# Replacements in a minibinder against a bacterial winged helix protein

The target is a bacterial winged helix DNA-binding domain-containing protein.

Target sequence: MARELEQTARELQRLDQLLQHRARLGICVLLAGVDRMSFSRLKELLRLTDGNLGAQLRKLEDAGYLSVHKAFIERRPVSWYALTEQGTHALGVHLAGMEMLVKSVERGARGGDG

Starting binder: DFSFDRFVRRFRRFLRRNGAPRLARIFDRAERRYRRRYGDSDDDDDDGEEREAIGLLNAFVDALYDLSNQ

The two are predicted to dock like this:
Amino acid sequence: MARELEQTARELQRLDQLLQHRARLGICVLLAGVDRMSFSRLKELLRLTDGNLGAQLRKLEDAGYLSVHKAFIERRPVSWYALTEQGTHALGVHLAGMEMLVKSVERGARGGDG
Amino acid sequence: DFSFDRFVRRFRRFLRRNGAPRLARIFDRAERRYRRRYGDSDDDDDDGEEREAIGLLNAFVDALYDLSNQ
């Protein structure tokens, strides 16, 4: 009992504060499944406003989780976003922590009398 | 150029590589639900994949966020 609680608390402490935000988590999840994505596409897929998306991308970039490549498509500026190695690793660690939380809930549900 | 099928394959692989098979099963269940819901809706536009991705992505992220905020 006490050991399991301490282990669960340690797993919660491993959760990345930057990724415990719905929009930032969504950005990183999406980028983990692609090579890069434009600002406009991120906005559409995540259902975010320009301001909210921009703010969250800036926070992830400042933490070193994203890289930005600025280009032009048919004379329009386009910003392309991709996870860095640091961001990819941080997301992986975060999801491994989430995996342990799911495992803990499943064990509680199985063993619990209601 | 976004591909829903490629995203699903790559993200599922990412989950498994990071030791998250339970999350991968949750993701697979969500994918099947949203793929059926939106797969037939488009007759002159490629937006069907995008709507499936929107549904799947947001459902999965919501589930993770809710878990972390118990």

Every structure and binding effect described here, however reasonable it looks, is computed and has not been measured.

## Trial 1: Phe2 to Tyr, Glu50 to Asp, Asn58 to Met

The binder's Phe2 lies against target Leu30, Val34, Met37 and Leu45. Its Glu50 forms a salt bridge with target Arg41, and Asn58 hydrogen-bonds to the backbone of target Leu45.

With all three replaced, predicted affinity is lower than for the starting design. Asp50 keeps the salt bridge, but Tyr2 finds no stable contact and Met58 only grazes the target. The greasy patch may reject a hydroxyl, though the lost hydrogen bond could also matter.

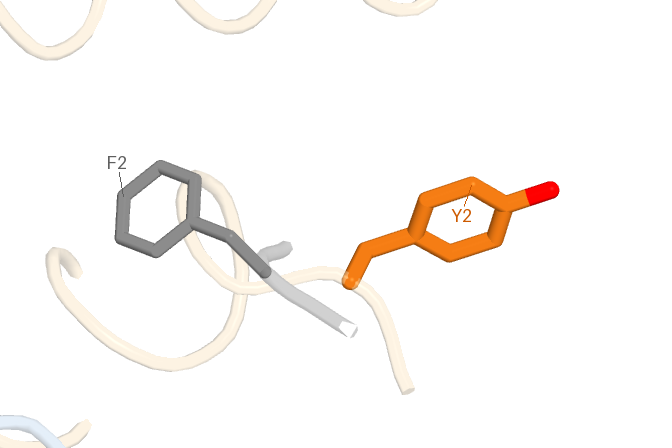
Phe2 to Tyr, with the old binder laid onto the new pose, the old side chain gray and the new orange; target residues, blue in close-ups, are too distant to appear. The close-ups each come from a single predicted structure, whose polar contacts are dashed; the text counts only contacts that most of the models share.

## Trial 2: Phe2 to Val, Phe14 to Leu, Val61 to Met

Besides Phe2, this trial changes Phe14, which spreads from the binder's first helix across target Ala32, Thr88, Leu91, Gly92 and Leu95. Val61, on the third helix, meets target Arg22, Leu25 and Gly26.

The variant underperforms in silico. Val2 reaches only Val34 and Met37, Leu14 only Leu91 and Leu95, and Met61 leaves Gly26. The smaller side chains probably cover too little of what the rings buried.

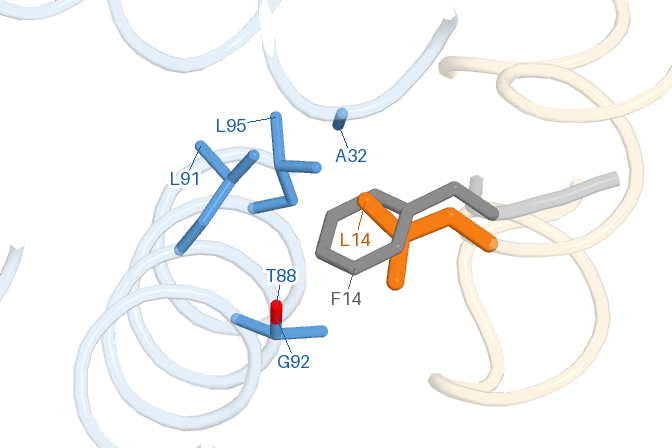
Phe14 to Leu, with target Ala32, Thr88, Leu91, Gly92 and Leu95.

## Trial 3: Arg10 to Lys, Arg22 to Ile, Val61 to Ala

Binder Arg10 rests on target Gly33 and pairs with Asp35. The binder's Arg22, on its second helix, bridges to target Glu99 and Glu106 and lies along Val102 and Lys103. Val61 sits by target Leu25 and Gly26.

The result is a predicted loss. Lys10 preserves arginine's contacts. Ile22 keeps the packing and a backbone hydrogen bond to Glu99 but cannot form salt bridges, while Ala61 nearly leaves the interface. Either the missing charge or the missing bulk could be responsible.

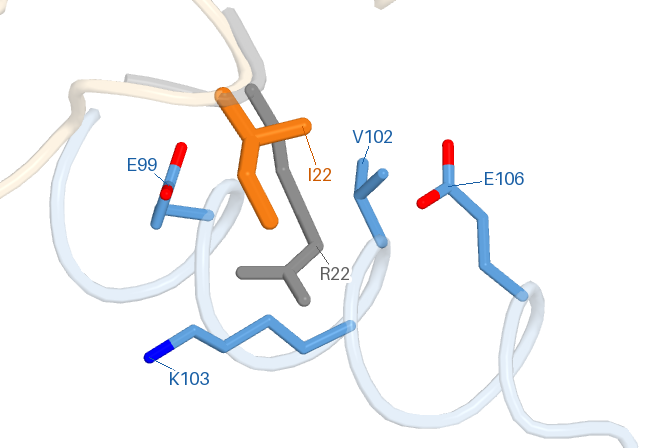
Binder Arg22 to Ile, with target Glu99, Val102, Lys103 and Glu106.

## Trial 4: Phe2 to Tyr, Phe11 to Leu, Leu15 to Phe

Tyrosine again replaces Phe2 at the patch around target Met37. On the first helix, Phe11 touches target Val29, Ala32 and Leu95, and Leu15 also touches Leu95.

Predicted affinity is much lower. Tyr2 again makes little contact, Leu11 trades Leu95 for Gly33, and Phe15 reaches nothing new. Binder Phe7 also loses target Val29, suggesting that the reshuffle disturbs the seating of the whole helix.

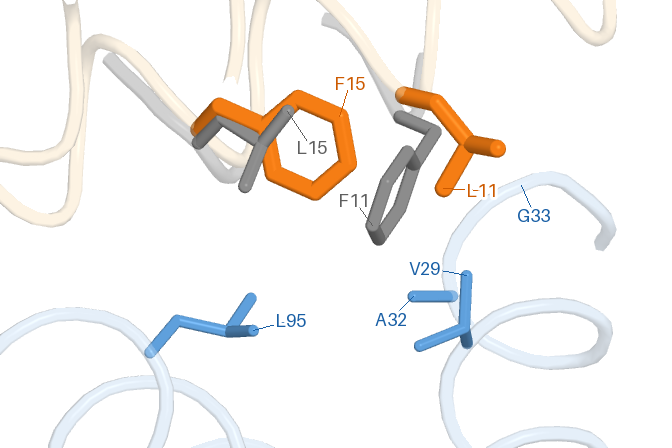
Phe11 to Leu and Leu15 to Phe, with target Val29, Ala32, Gly33 and Leu95.

## Trial 5: Leu23 to Asn

Leu23, in the binder's second helix, packs against target Leu95 and Glu99, and its backbone hydrogen-bonds to Glu99.

This single replacement brings a large predicted loss. The complex can no longer be modelled reliably, so the new contacts are unknown. Asparagine is close to leucine in size but polar, and I suspect this position needs a hydrophobe, either to meet the target or to hold the binder's helices together.

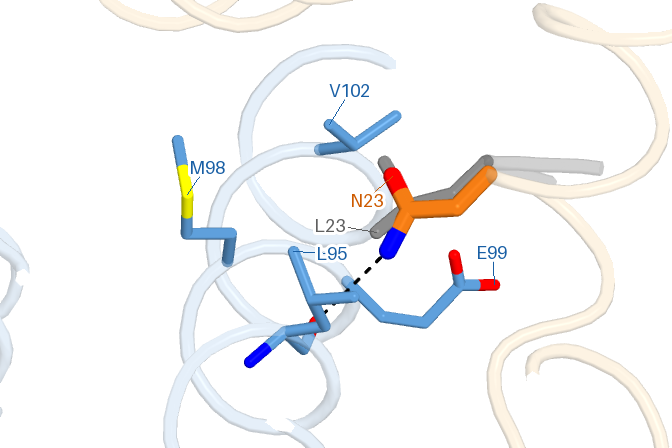
Leu23 to Asn, with target Leu95, Met98, Glu99 and Val102.

## Trial 6: Phe7 to Leu, Asp62 to Trp, Leu64 to Thr

Binder Phe7 covers target Val29, Leu30 and Gly33. On the third helix, Asp62 pairs with the target's Arg22, and Leu64 touches target Leu25 and Met98.

The design underperforms badly in silico. Leu7 slips toward Val34, leaving Val29 and Leu30. Trp62 offers packing in place of a salt bridge, and Thr64 loses Leu25. Each replacement gives something up, so the blame cannot be assigned.

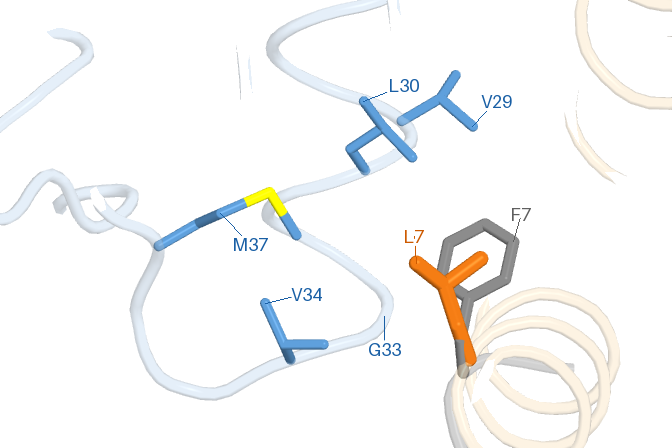
Phe7 to Leu, with target Val29, Leu30, Gly33, Val34 and Met37.

## Trial 7: Pro21 to Asn

Pro21 opens the binder's second helix and leans on target Glu99.

Predicted affinity is essentially unchanged, and the starting design remains the running best. Asn21 makes a backbone hydrogen bond to Glu99, for which proline lacks the amide hydrogen. That bond may simply offset the loss of proline's packing and rigidity.

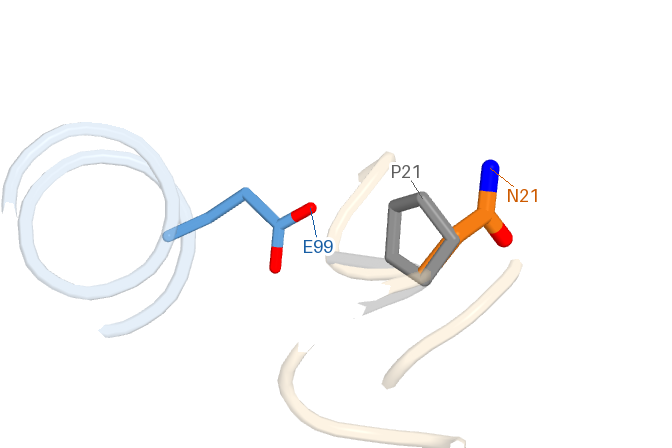
Pro21 to Asn, with target Glu99.

## Trial 8: Phe7 to Arg

Here the binder's Phe7, with its ring over target Val29, Leu30 and Gly33, is changed alone.

A large predicted loss follows. Arg7 touches only Val34, and binder Phe2 comes away from target Met37 and Leu45. A charged, flexible side chain probably fits this nonpolar surface poorly, and the neighbouring contacts seem to depend on the ring.

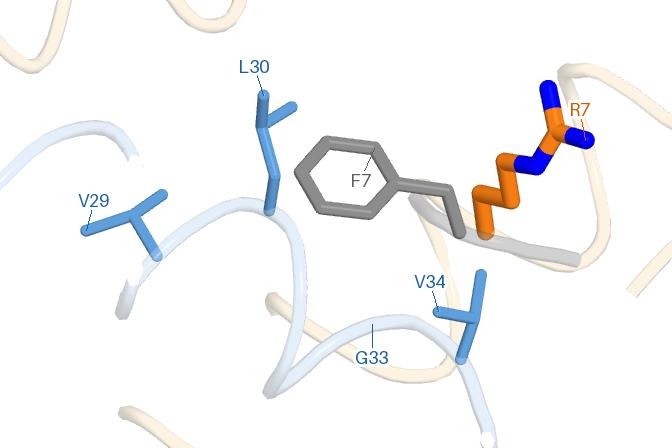
Phe7 to Arg, with target Val29, Leu30, Gly33 and Val34.

## Trial 9: Phe7 to Asn

The same ring, lying on target Val29, Leu30 and Gly33, now gives way to a small neutral amide.

Again predicted affinity is far lower. Asn7 just brushes Gly33 and Val34, and binder Leu64 and Leu67 lose contacts some distance away. Since a neutral residue also does poorly, the missing hydrophobic ring is a likelier common cause than charge.

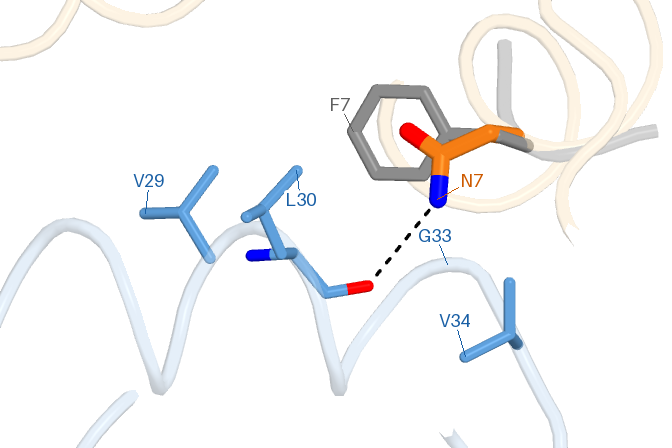
Phe7 to Asn, with target Val29, Leu30, Gly33 and Val34.

## Trial 10: Pro21 to His

This trial returns to the binder's Pro21, whose only partner is target Glu99.

The variant outperforms the starting design in silico and becomes the running best. His21 hydrogen-bonds to Glu99 through its backbone, and elsewhere binder Tyr65 picks up the target's own His21. Asparagine made the same bond without a predicted gain, so that bond alone does not explain histidine's advantage.

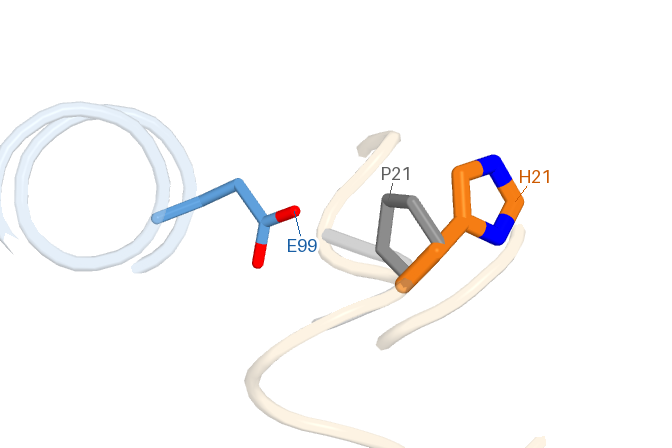
Binder Pro21 to His, with target Glu99.

## Trial 11: Phe7 to Met, Ile26 to Thr, Ile54 to Asn

In the binder carrying His21, Phe7 still covers target Val29, Leu30 and Gly33. Ile26 grazes target Val102, and Ile54 lies against target Leu45 and Arg47.

Against the running best, the predicted loss is large. Met7 shifts toward Val34 much as leucine did, Thr26 has no lasting contact, and Asn54 swaps packing on Leu45 for a hydrogen bond to its backbone. That bond apparently cannot repay the lost nonpolar contact.

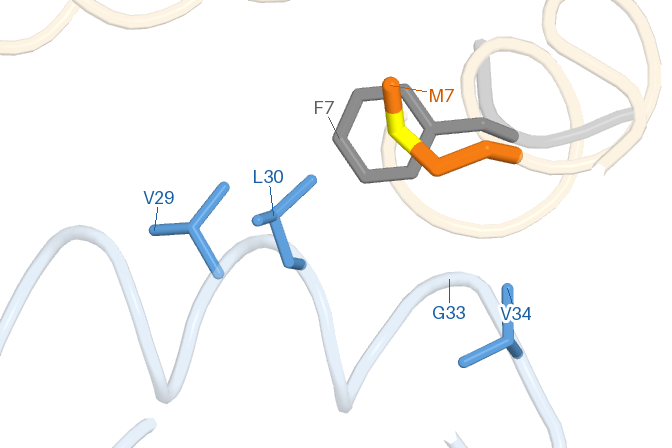
Phe7 to Met, with target Val29, Leu30, Gly33 and Val34.

## Trial 12: Arg10 to Pro

Arg10, within the binder's first helix, lies over target Gly33 and forms a salt bridge with Asp35.

Predicted affinity is lower with proline. Pro10 still touches Gly33, but the salt bridge is gone. Proline also interrupts helical hydrogen bonding, so the cost may reflect both charge and backbone strain.

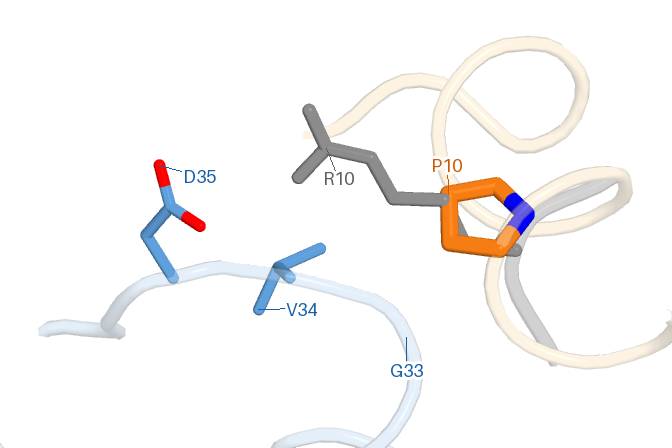
Arg10 to Pro, with target Gly33, Val34 and Asp35.

## Trial 13: Phe7 to Tyr, Asn58 to Glu, Leu67 to Ile

Binder Phe7 sits on target Val29, Leu30 and Gly33. In the running best, Asn58 only skims target Arg22 and the stretch from Leu45 to Arg47, while Leu67 touches target Met98 and Leu101.

Together these give a predicted gain, and all three join His21 in the new running best. Tyr7 keeps a ring on Leu30 and Gly33 and hydrogen-bonds to the backbone of Val29. Glu58 makes a backbone hydrogen bond with target Arg22, and Ile67 meets Leu101 and Val102. Binder Phe60 also gains target Val29. Keeping the ring while adding polar contacts plausibly helps, but no replacement is tested alone.

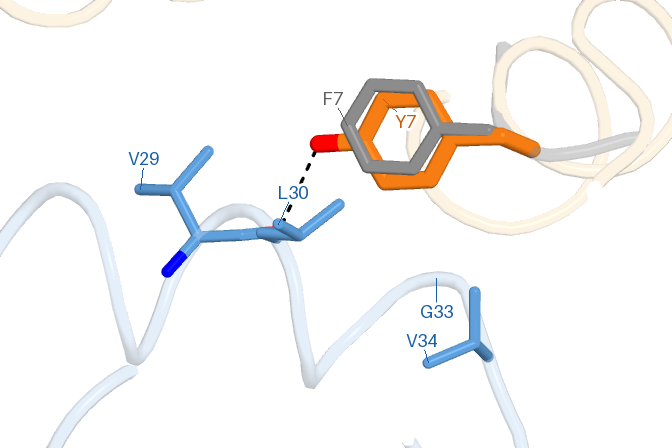
Phe7 to Tyr, with target Val29, Leu30, Gly33 and Val34.

## Trial 14: Phe11 to Asn, Glu50 to Gln, Glu58 to Lys

Binder Phe11 now rests on target Val29 and Ala32. Glu50 pairs with target Arg41, although it lies near the like-charged Glu44, and Glu58 bonds to target Arg22.

This combination falls far below the running best in predicted affinity. Asn11 hardly engages, Gln50 keeps a hydrogen bond to Arg41 without the salt bridge, and Lys58 has no stable partner. Tyr7 also loses its hydrogen bond. Any relief of repulsion from Glu44 seems outweighed, and lysine probably sits poorly near the target's arginine.

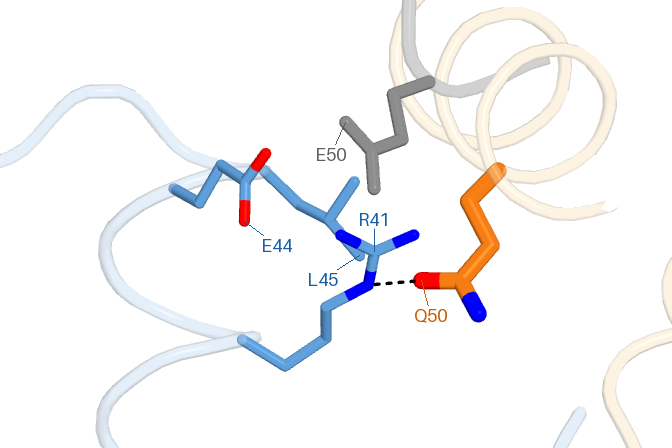
Glu50 to Gln, with target Arg41, Glu44 and Leu45.

## Trial 15: Arg10 to Glu, Ile54 to Val, Gln70 to Asn

Binder Arg10 pairs with target Asp35, Ile54 touches target Leu45 and Arg47, and the terminal Gln70 has no regular contact.

In silico, the variant underperforms by a wide margin. Glu10 stays on Gly33 but loses the salt bridge, Val54 no longer reaches Arg47, and Asn70 remains free. Placing an acid near Asp35 is my main suspect, though the shorter valine may contribute.

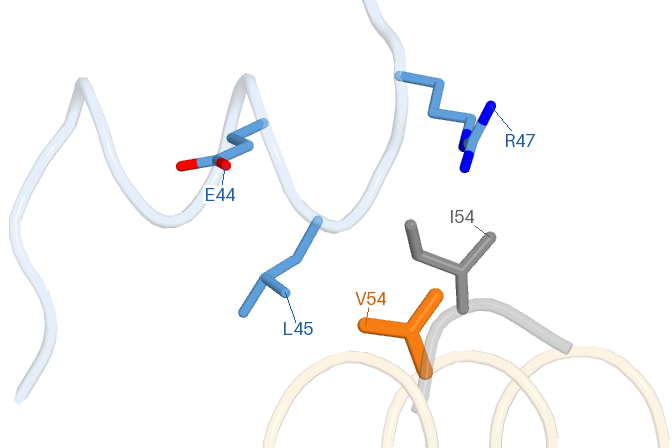
Ile54 to Val, with target Glu44, Leu45 and Arg47.

## Trial 16: Tyr7 to Gly, Phe11 to Leu, Ser68 to Ala

The binder's Tyr7 and Phe11 together cover target Val29, Leu30, Ala32 and Gly33, while Ser68 just brushes target Met98.

The predicted loss is large. Gly7 has no side chain to pack or hydrogen-bond with, Leu11 keeps only Val29, and Ala68 stays marginal. Removing both rings probably strips the first helix of much of its grip, and glycine may destabilize it too.

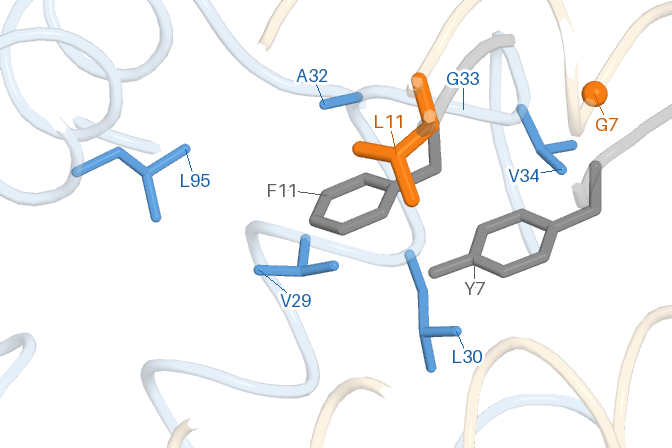
Phe11 to Leu and Tyr7 to Gly, with target Val29, Leu30, Ala32, Gly33, Val34 and Leu95.

## The final design and what the predictions favor

The best design overall comes from trial 13 and carries Phe7 to Tyr, Pro21 to His, Asn58 to Glu and Leu67 to Ile. Its predicted affinity is higher than the starting binder's, and its interface is modelled with confidence.

Final binder: DFSFDRYVRRFRRFLRRNGAHRLARIFDRAERRYRRRYGDSDDDDDDGEEREAIGLLEAFVDALYDISNQ

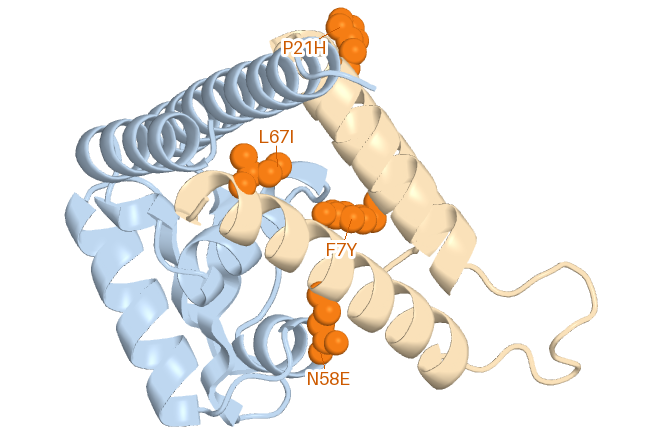
The whole final complex, with the target pale blue, the binder pale orange and the side chains that differ from the start as orange spheres.

The predictions favor a binder that covers the target's nonpolar helical surface around Val29, Leu30, Gly33 and Leu95. The clearest preferences are an aromatic ring at binder position 7, either Phe or Tyr, and a hydrophobe such as Leu at 23. Trials with several replacements also support, less directly, Phe at 2, 11 and 14, along with Ile54, Val61 and Leu64.

Around that core, the predictions favor complementary charge: basic residues at binder positions 10 and 22, facing target Asp35, Glu99 and Glu106, and acids at 50, 58 and 62, near target Arg41 and Arg22. Histidine is preferred at binder position 21, for reasons that remain unclear. They argue against shrinking the rings, putting polar side chains in place of the core hydrophobes, placing proline at 10, and removing or reversing the paired charges.